# Exploring replacements in a minibinder against a Bacteroidota L,D-transpeptidase family protein

The binder covers a patch of strands, loops and a short helical stretch, where charged side chains lie among exposed tyrosines. This surface belongs to a murein L,D-transpeptidase catalytic domain family protein from Bacteroidota.

Target sequence: MRIELKHTLTITFYCLCMATLSLSWKPVAKADRTTGKTAPATIGKPSSAVNTKAHSLYLSLELKEMGLSEAAFSYAYKGYEVLLQKKLVAKEGYLTICDFSQSSTKKRLYVIDMVNQSVVMNTYVAHGKNSGGEFARYFSNRAGSLQSSLGFYVTKQTYYGEHGLSLRVAGLERGINDKAYRRAIVIHGADYIGNRQKGRSFGCPAVPKEESSRIINTIKNGHCLFIYHPSKKYLQGSKILND

Starting binder, 73 residues: MSEKSTVEQEIEAFERAKQLLKEFLEENGIKVPSVEAFGSDMYEARLIAMQWADGEITYEQAKEKLKELYGIK

A model of the two together, with the target as the first chain:
């Protein structure tokens, strides 16, 4: 009787020591931290003050209701802040997002006034002829590809060309979009852009003709343009996003 | 500031290419566009001029490619 009670108490105490499950949490946390160097696409926890500001701004701008994913905006915001810090874009200016994760039949271009914190414009935008049909799937920096490039650009000067008022853009990401200026990639208007159009061009971001002058005159001369797609190759390879 | 930015390098190369195209058009009696010529009809000519501006081909090689493109013997 007394010996059995002592053994029962010893076993119970040993089981309670084994039941300190807090030790098992540490190994799982270590494994998660070991894999934490994978692509940022798995960011599901609160992180930097930049991510907190991006989340708050995303909600206040009601961008979800306008079809923009929080991931797309968070990447745009992070890169915009890097470019501001490096003085590569106009201070406290416009952020334009072309979201090529969306169908070309959706209003997937967003012009955001970062000073007044408002969405100034939301409209259609075409992708390159060889980037895909309704959805953009293939991207290139190469001249003659007829494909869009991804990443961050700075807007430059305007000119009048065969499509009317046109806006020059320069790519900021070597090997990704840095050939855009030589390729004469411009923002311009086109009659064939709308909800029935598959949204194809020779690689230029084409917008509805009736909106093109307002867009171009708003964002010209040193503002941030971000052409987004959730391509793992892009997200892992962008030095701006991985700064 | 040890070297020119990627954007500055691209702008300078593009200006060299424009000058080559202007000279070629003038030498061959072809009207030089009065506006900045970035239309699709000059796309292939621009690609050839950029190859020269990058040093990928010589000036004479660029001129020969442009003659072929414009049907000049």
């Amino acid at each position: 009787m007394r010996i059995e009670l002592k053994h029962t108490l010893t076993i119970t105490f040993y089981c309670l020591c084994m039941a300190t499950l807090s030790l098992s949490w540490k190994p799982v946390a270590k494994a998660d931290r070991t894999t934490g160097k994978t692509a940022p696409a798995t960011i599901g926890k609160p992180s930097s003050a930049v991510n907190t500001k991006a989340h708050s701004l995303y909600l206040s701008l009601e961008l979800k209701e306008m079809g923009l994913s929080e991931a797309a905006f968070s990447y745009a915001y992070k890169g915009y802040e890097v470019l501001l810090q490096k003085k590569l874009v106009a201070k406290e200016g416009y952020l334009t997002i072309c979201d090529f994760s969306q169908s070309s039949t959706k209003k997937r271009l967003y012009v955001i006034d970062m000073v007044n914190q408002s969405v100034v414009m939301n409209t259609y935008v075409a992708h390159g002829k060889n980037s895909g049909g309704e959805f953009a799937r293939y991207f290139s920096n190469r001249a003659g590809s007829l494909q869009s490039s991804l990443g961050f650009y700075v807007t430059k000067q305007t000119y009048y060309g065969e499509h009317g008022l046109s806006l020059r853009v320069a790519g900021l990401e070597r090997g990704i979009n840095d050939k855009a200026y030589r390729r004469a990639i411009v923002i311009h208007g086109a009659d064939y852009i709308g909800n029935r159009q598959k949204g194809r061009s020779f690689g230029c971001p084409a917008v509805p003709k009736e909106e093109s002058s307002r867009i171009i005159n708003t964002i010209k001369n040193g503002h941030c343009l971000f052409i987004y797609h959730p391509s793992k190759k892009y997200l892992q390879g962008s030095k701006i996003l991985n700064d | 500031m040890s070297e020119k930015s990627t954007v500055e390098q691209e702008i300078e190369a593009f200006e060299r290419a424009k000058q080559l195209l202007k000279e070629f058009l003038e030498e061959n009696g072809i009207k030089v566009p009065s506006v900045e010529a970035f239309g699709s009809d000059m796309y292939e000519a621009r690609l050839i001029a950029m190859q020269w501006a990058d040093g990928e081909i010589t000036y004479e090689q660029a001129k020969e490619k442009l003659k072929e493109l414009y049907g000049i013997k």

All structures and outcomes here are computed predictions rather than experimental results. Each variant is built on the current lead, the best design so far, and its replacements carry forward only if it becomes the new lead.

## Y43N and R46D

The Y43N, R46D variant is predicted to bind worse than the starting design. On binder helix 3, Y43 rests against target G144 and hydrogen-bonds to its backbone, while R46 grazes target R182, R183 and A184. Neither shorter replacement keeps a steady contact, and the binder shifts, suggesting that reach matters here.

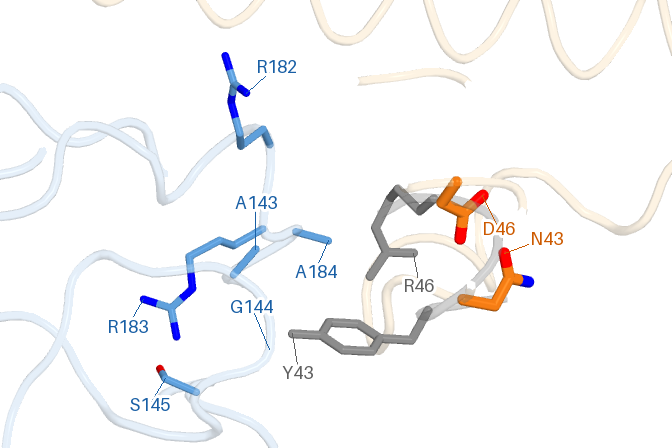
Y43N and R46D near target G144, R182 and R183, with old side chains gray, new ones orange and target residues blue. Each close-up shows one of several predicted models, with close polar atoms joined by dashes; the text follows the consensus of the predictions, so the two can differ.

## F14Y and R46A

F14Y with R46A is expected to make the binder far inferior to the starting design. On helix 1, F14 lies against target R168, Y181 and R182, whereas the variant cannot be placed reliably. The added hydroxyl may fit poorly, though trimming R46 could also contribute.

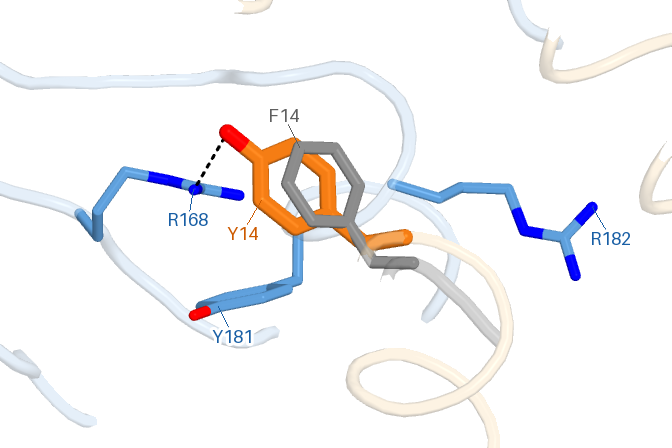
F14Y beside target R168, Y181 and R182.

## F14D and D54E

Should the binder carry F14D and D54E, its predicted affinity falls sharply. A small acid replaces the ring at 14, and the acid that pairs helix 3 with target R182 grows longer. No dependable binding arrangement emerges, plausibly because aromatic packing is lost.

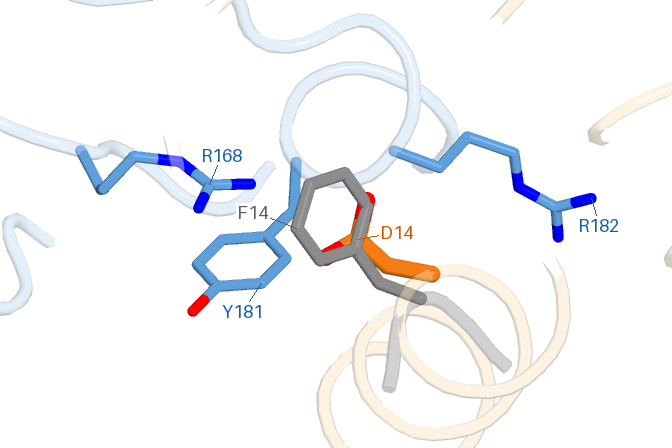
F14D beside target R168, Y181 and R182.

## T6F and Y43E

With T6F and Y43E in place, the modelled binder outbinds the starting design and becomes the current lead. On helix 1, T6 hydrogen-bonds to target R174 and touches D178; F6 spreads across target L172, E173, R174 and D178. E43 largely gives up tyrosine's hold on target G144.

The binder shifts, and on helix 2, A37 and S40 gain contacts while E36 loses its own. Broader packing by F6 is a likely benefit, although the two effects cannot be separated.

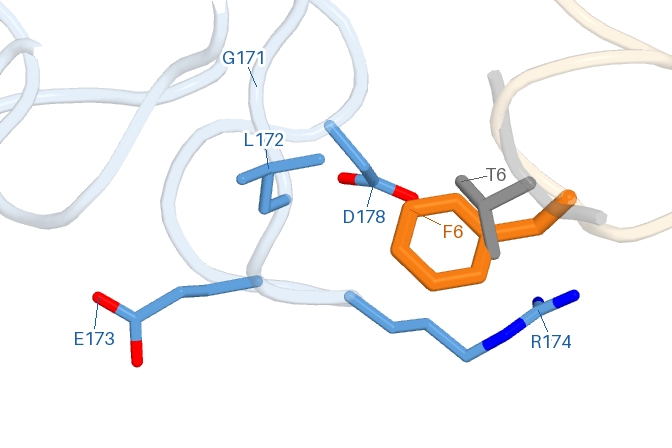
T6F against target L172, E173, R174 and D178.

## F14W and M42N

For the F14W, M42N variant, predicted binding improves, and both replacements join the lead. W14 keeps phenylalanine's contacts with target R168 and Y181 but leaves R182. Binder loop position 42 has no steady contact before or after.

Binder E36 now engages target Q157, Y159 and R168, while some polar contacts elsewhere disappear. The larger indole may suit the flat arginine and tyrosine surfaces better.

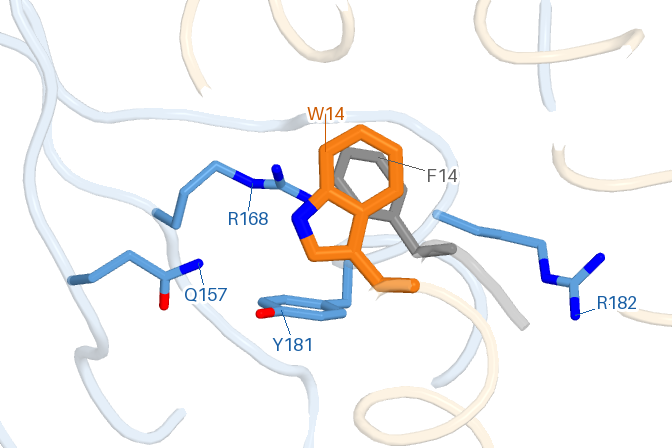
F14W among target Q157, R168, Y181 and R182.

## E10D and S40A

E10D with S40A is predicted to leave the binder inferior to the current lead. D10 preserves the salt bridge from helix 1 to target R182, but the binder shifts, perhaps to accommodate the shorter acid. A40 still touches target Y159 yet lacks the hydroxyl that bonds to target R168.

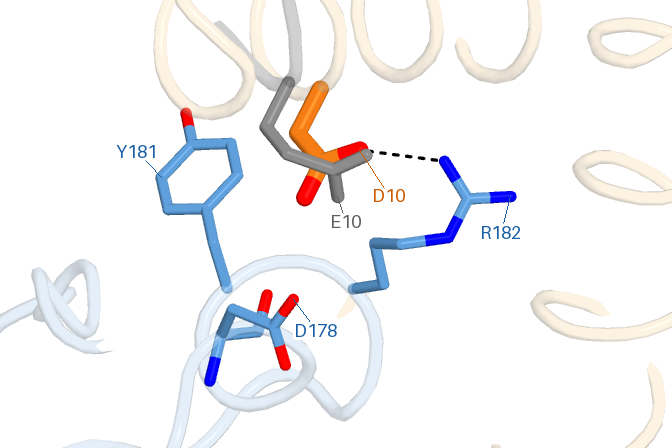
E10D near target D178, Y181 and R182.

## F6H and V7S

If the binder takes F6H and V7S, its computed affinity drops steeply. H6 gains a hydrogen bond to target D178 but loses L172 and E173. S7 only brushes target L172, which valine rests against. Polar side chains seem poor partners for this leucine.

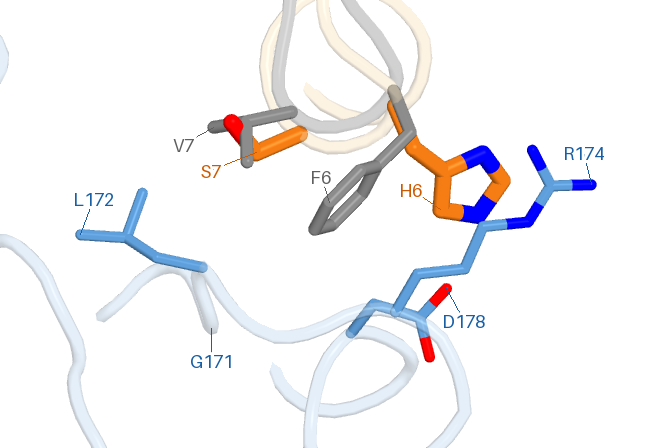
F6H and V7S near target L172, R174 and D178, with the old binder overlaid on the new pose.

## I11M and W14D

With I11M and W14D, the binder is predicted to underperform the current lead. Both helix 1 positions still touch target Y181, M11 also reaches target K156, and D14 forms a salt bridge with target R168. These gains apparently fail to offset the missing indole and other changes around that arginine, which loses its bond to binder S40 and has the like charge of binder K18 nearby.

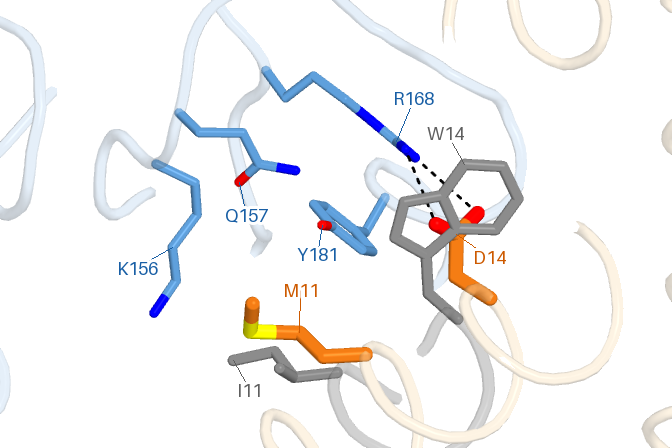
W14D and I11M near target K156, R168 and Y181.

## F6L and V7D

The modelled F6L, V7D interface binds far worse. L6 touches the same target residues as phenylalanine, and D7 keeps target L172 while adding V154 and a salt bridge to K156. However, the binder shifts, and its A37 and S40 leave target Y159. That loss, or the cost of putting a charge against hydrophobic residues, may outweigh the new contacts.

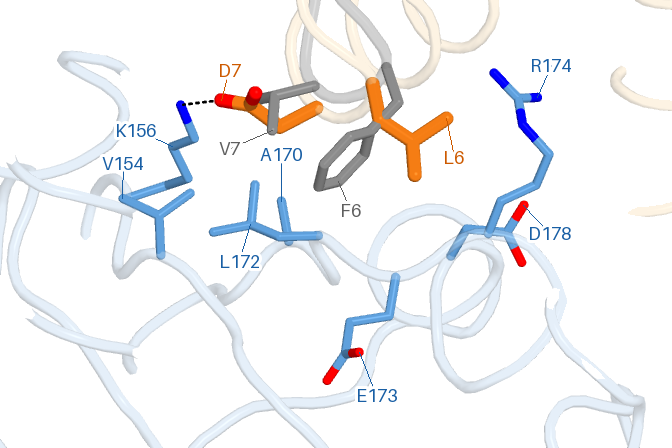
F6L and V7D near target V154, K156, L172 and R174, with the old binder overlaid on the new pose.

## W14Q and D41N

W14Q and D41N together make the binder far inferior in predicted binding. Glutamine removes the ring lying on target R168 and Y181, and asparagine neutralizes a helix 2 acid that bonds to target Y159 and the E162 backbone. Any eased repulsion from target E162 seems insufficient, but the variant's placement is too uncertain to interpret.

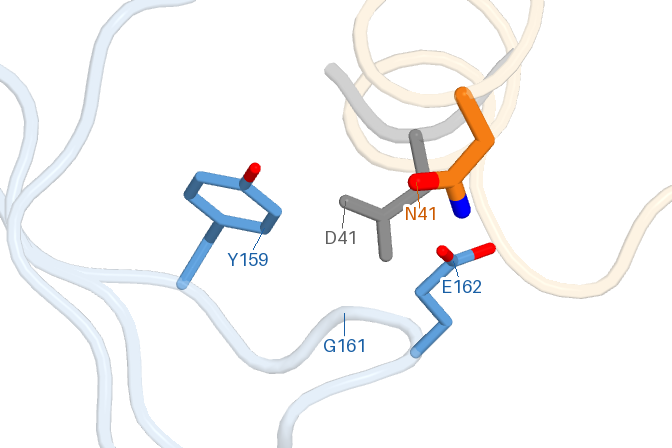
D41N near target Y159, G161 and E162.

## E36N and A37Y

Should the binder carry E36N and A37Y, its expected affinity falls a long way. Shorter, neutral N36 retains target Y159 but loses the bond to Q157 and the salt bridge to R168. Y37 finds no steady partner, whereas alanine sits against target Y159. Binder S40 and D41 also lose contacts, suggesting that helix 2 is dislodged.

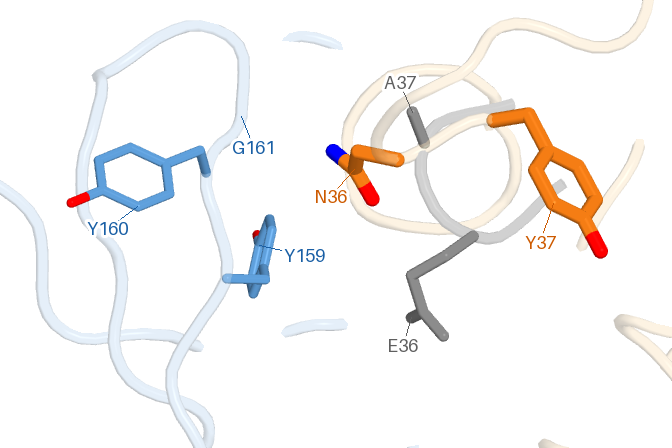
E36N and A37Y near target Y159, Y160 and G161, with the old binder overlaid on the new pose.

## M1E and E3Q

With M1E and E3Q in place, the binder roughly matches the current lead in predicted binding, and neither is kept. These N-terminal positions make no lasting target contact before or after, which probably explains the tolerance, even though the pose shifts.

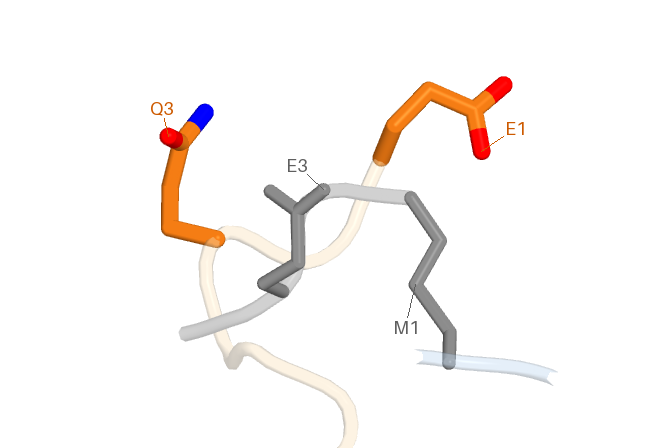
M1E and E3Q, with the old binder overlaid on the new pose and no target residue close enough to draw.

## F6W and M50V

For the F6W, M50V variant, computed binding is worse. W6 covers the same target residues as phenylalanine, so its extra bulk adds no partner. On helix 3, methionine lies against target R182, which valine scarcely reaches. That lost packing may explain the decline.

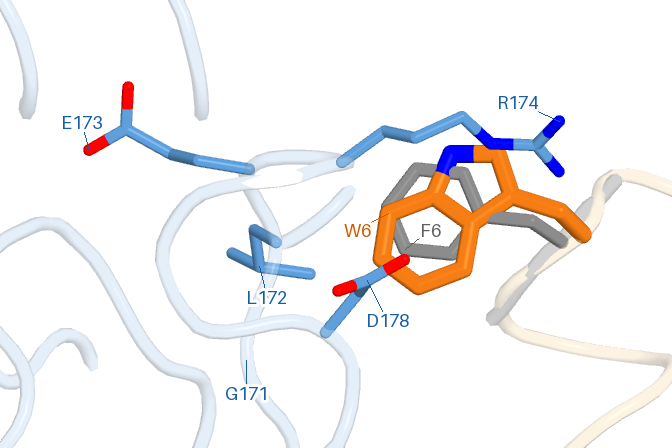
F6W near target L172, E173, R174 and D178, with the old binder overlaid on the new pose.

## F6T and W14F

F6T and W14F, both returns to starting residues, are predicted to make the binder far inferior to the current lead. T6 holds only target D178, giving up L172, E173 and R174. F14 touches target R168, Y181 and R182, but binder E36 loses its salt bridge. Since E43 and N42 remain, the result supports the value of F6 and W14 as a pair.

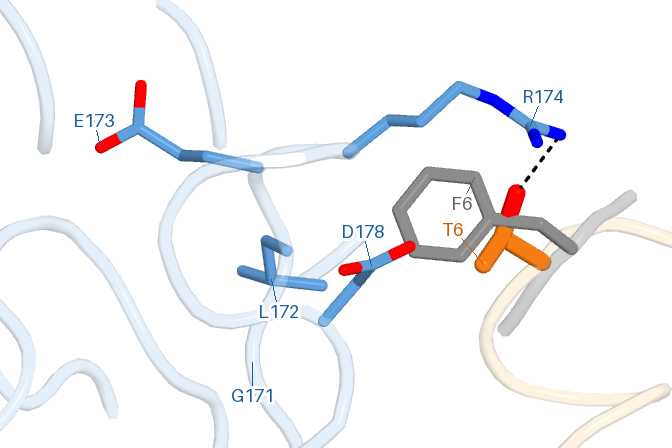
F6T near target L172, E173, R174 and D178.

## A37F and D54S

If the binder takes A37F and D54S, its modelled affinity falls sharply. F37 loses alanine's contact with target Y159, and S54 cannot keep the salt bridge to target R182. As in the A37Y variant, the binder shifts and its E36 and S40 lose contacts, hinting that a ring does not fit at 37.

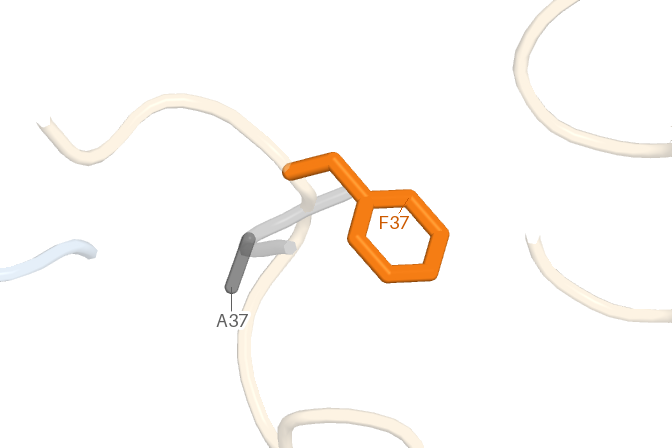
A37F, with the old binder overlaid on the new pose and no target residue close enough to draw.

## E10M and W14Y

With E10M and W14Y, the binder is expected to bind far more weakly than the current lead. Methionine removes a charge paired with target R182, and tyrosine replaces the indole on target R168 and Y181. As with the earlier tyrosine at 14, no trustworthy pose results, so the cause stays unresolved.

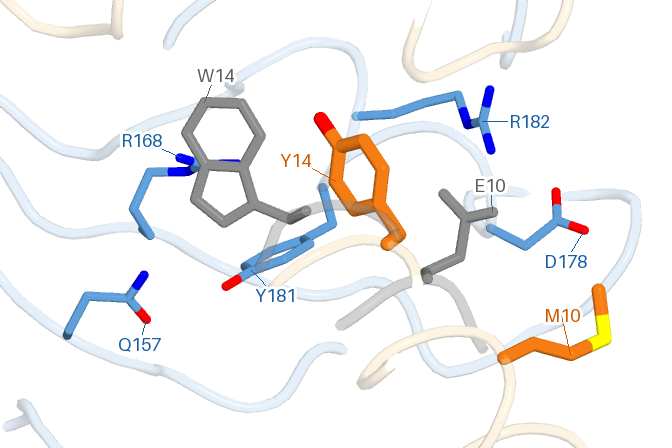
W14Y and E10M near target R168, Y181 and R182, with the variant overlaid on the earlier design's pose.

## E3Y and W14E

The E3Y, W14E variant is predicted to bind far worse. Position 3 stays clear of the target. E14 touches target Y181 and pairs with R168, but the binder shifts and its E36 loses that same arginine. The new acid seems merely to trade one salt bridge for another while sacrificing the indole.

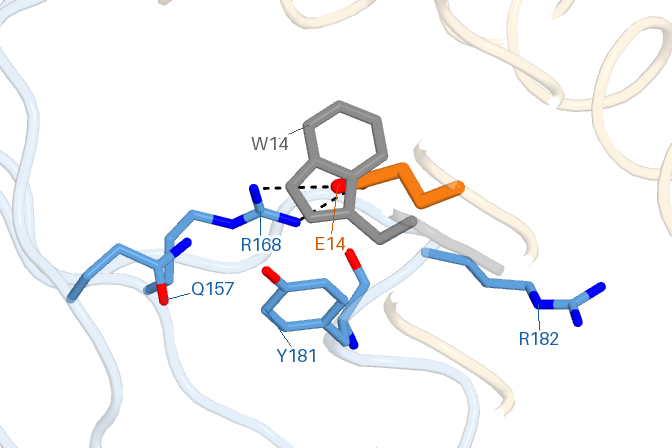
W14E among target Q157, R168, Y181 and R182.

## S40M and D41N

S40M with D41N leaves the binder inferior to the current lead in computed binding. M40 loses serine's contacts with target Y159 and R168. N41 gives up aspartate's hydrogen bonds and only skims target E162. This end of helix 2 appears to rely on short, well-placed polar groups.

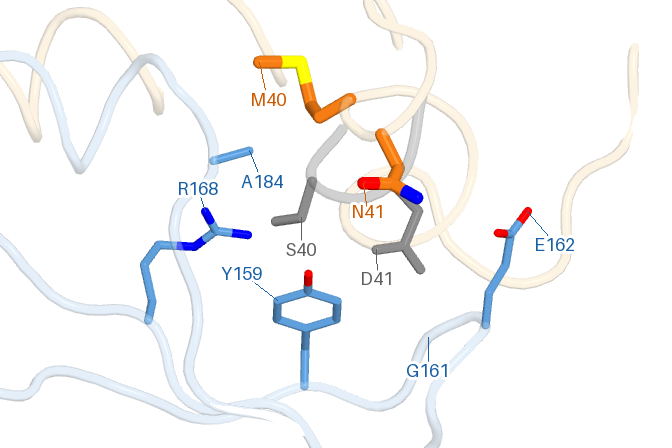
D41N and S40M near target Y159, E162 and R168.

## The final design: T6F, F14W, M42N and Y43E

The best design overall carries T6F, F14W, M42N and Y43E. It has a confidently modelled interface and is predicted to bind far better than the start.

Final sequence: MSEKSFVEQEIEAWERAKQLLKEFLEENGIKVPSVEAFGSDNEEARLIAMQWADGEITYEQAKEKLKELYGIK

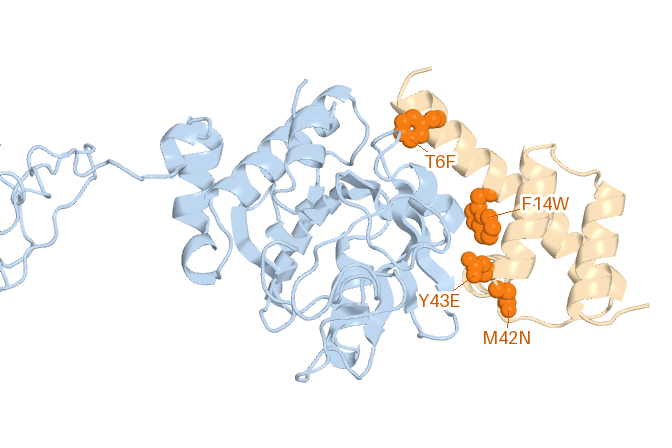
The final complex, with the target pale blue, the binder pale orange and side chains that differ from the start as orange spheres.

Because replacements come in pairs, preferences at single positions are inferences. On helix 1, the predictions favor phenylalanine at 6 over the target's L172 to R174 loop and tryptophan at 14 against target R168 and Y181. Hydrophobic V7 and I11 accompany them, touching target L172 and Y181 respectively.

On helix 2, they favor a small residue at 37 against target Y159, glutamate at 36 and serine at 40 to bond with target R168, and aspartate at 41 to bond with target Y159. Around target R182, they favor acids at binder positions 10 and 54, a long nonpolar side chain at 50, and arginine at 46 to reach the target backbone.

The predictions disfavor variants with polar residues at 6 and 7, smaller or acidic residues at 14, bulk at 37 or 40, or neutral residues in place of the salt-bridging acids. They favor keeping the aromatic packing and helix 2 contacts together over gaining a salt bridge at their expense.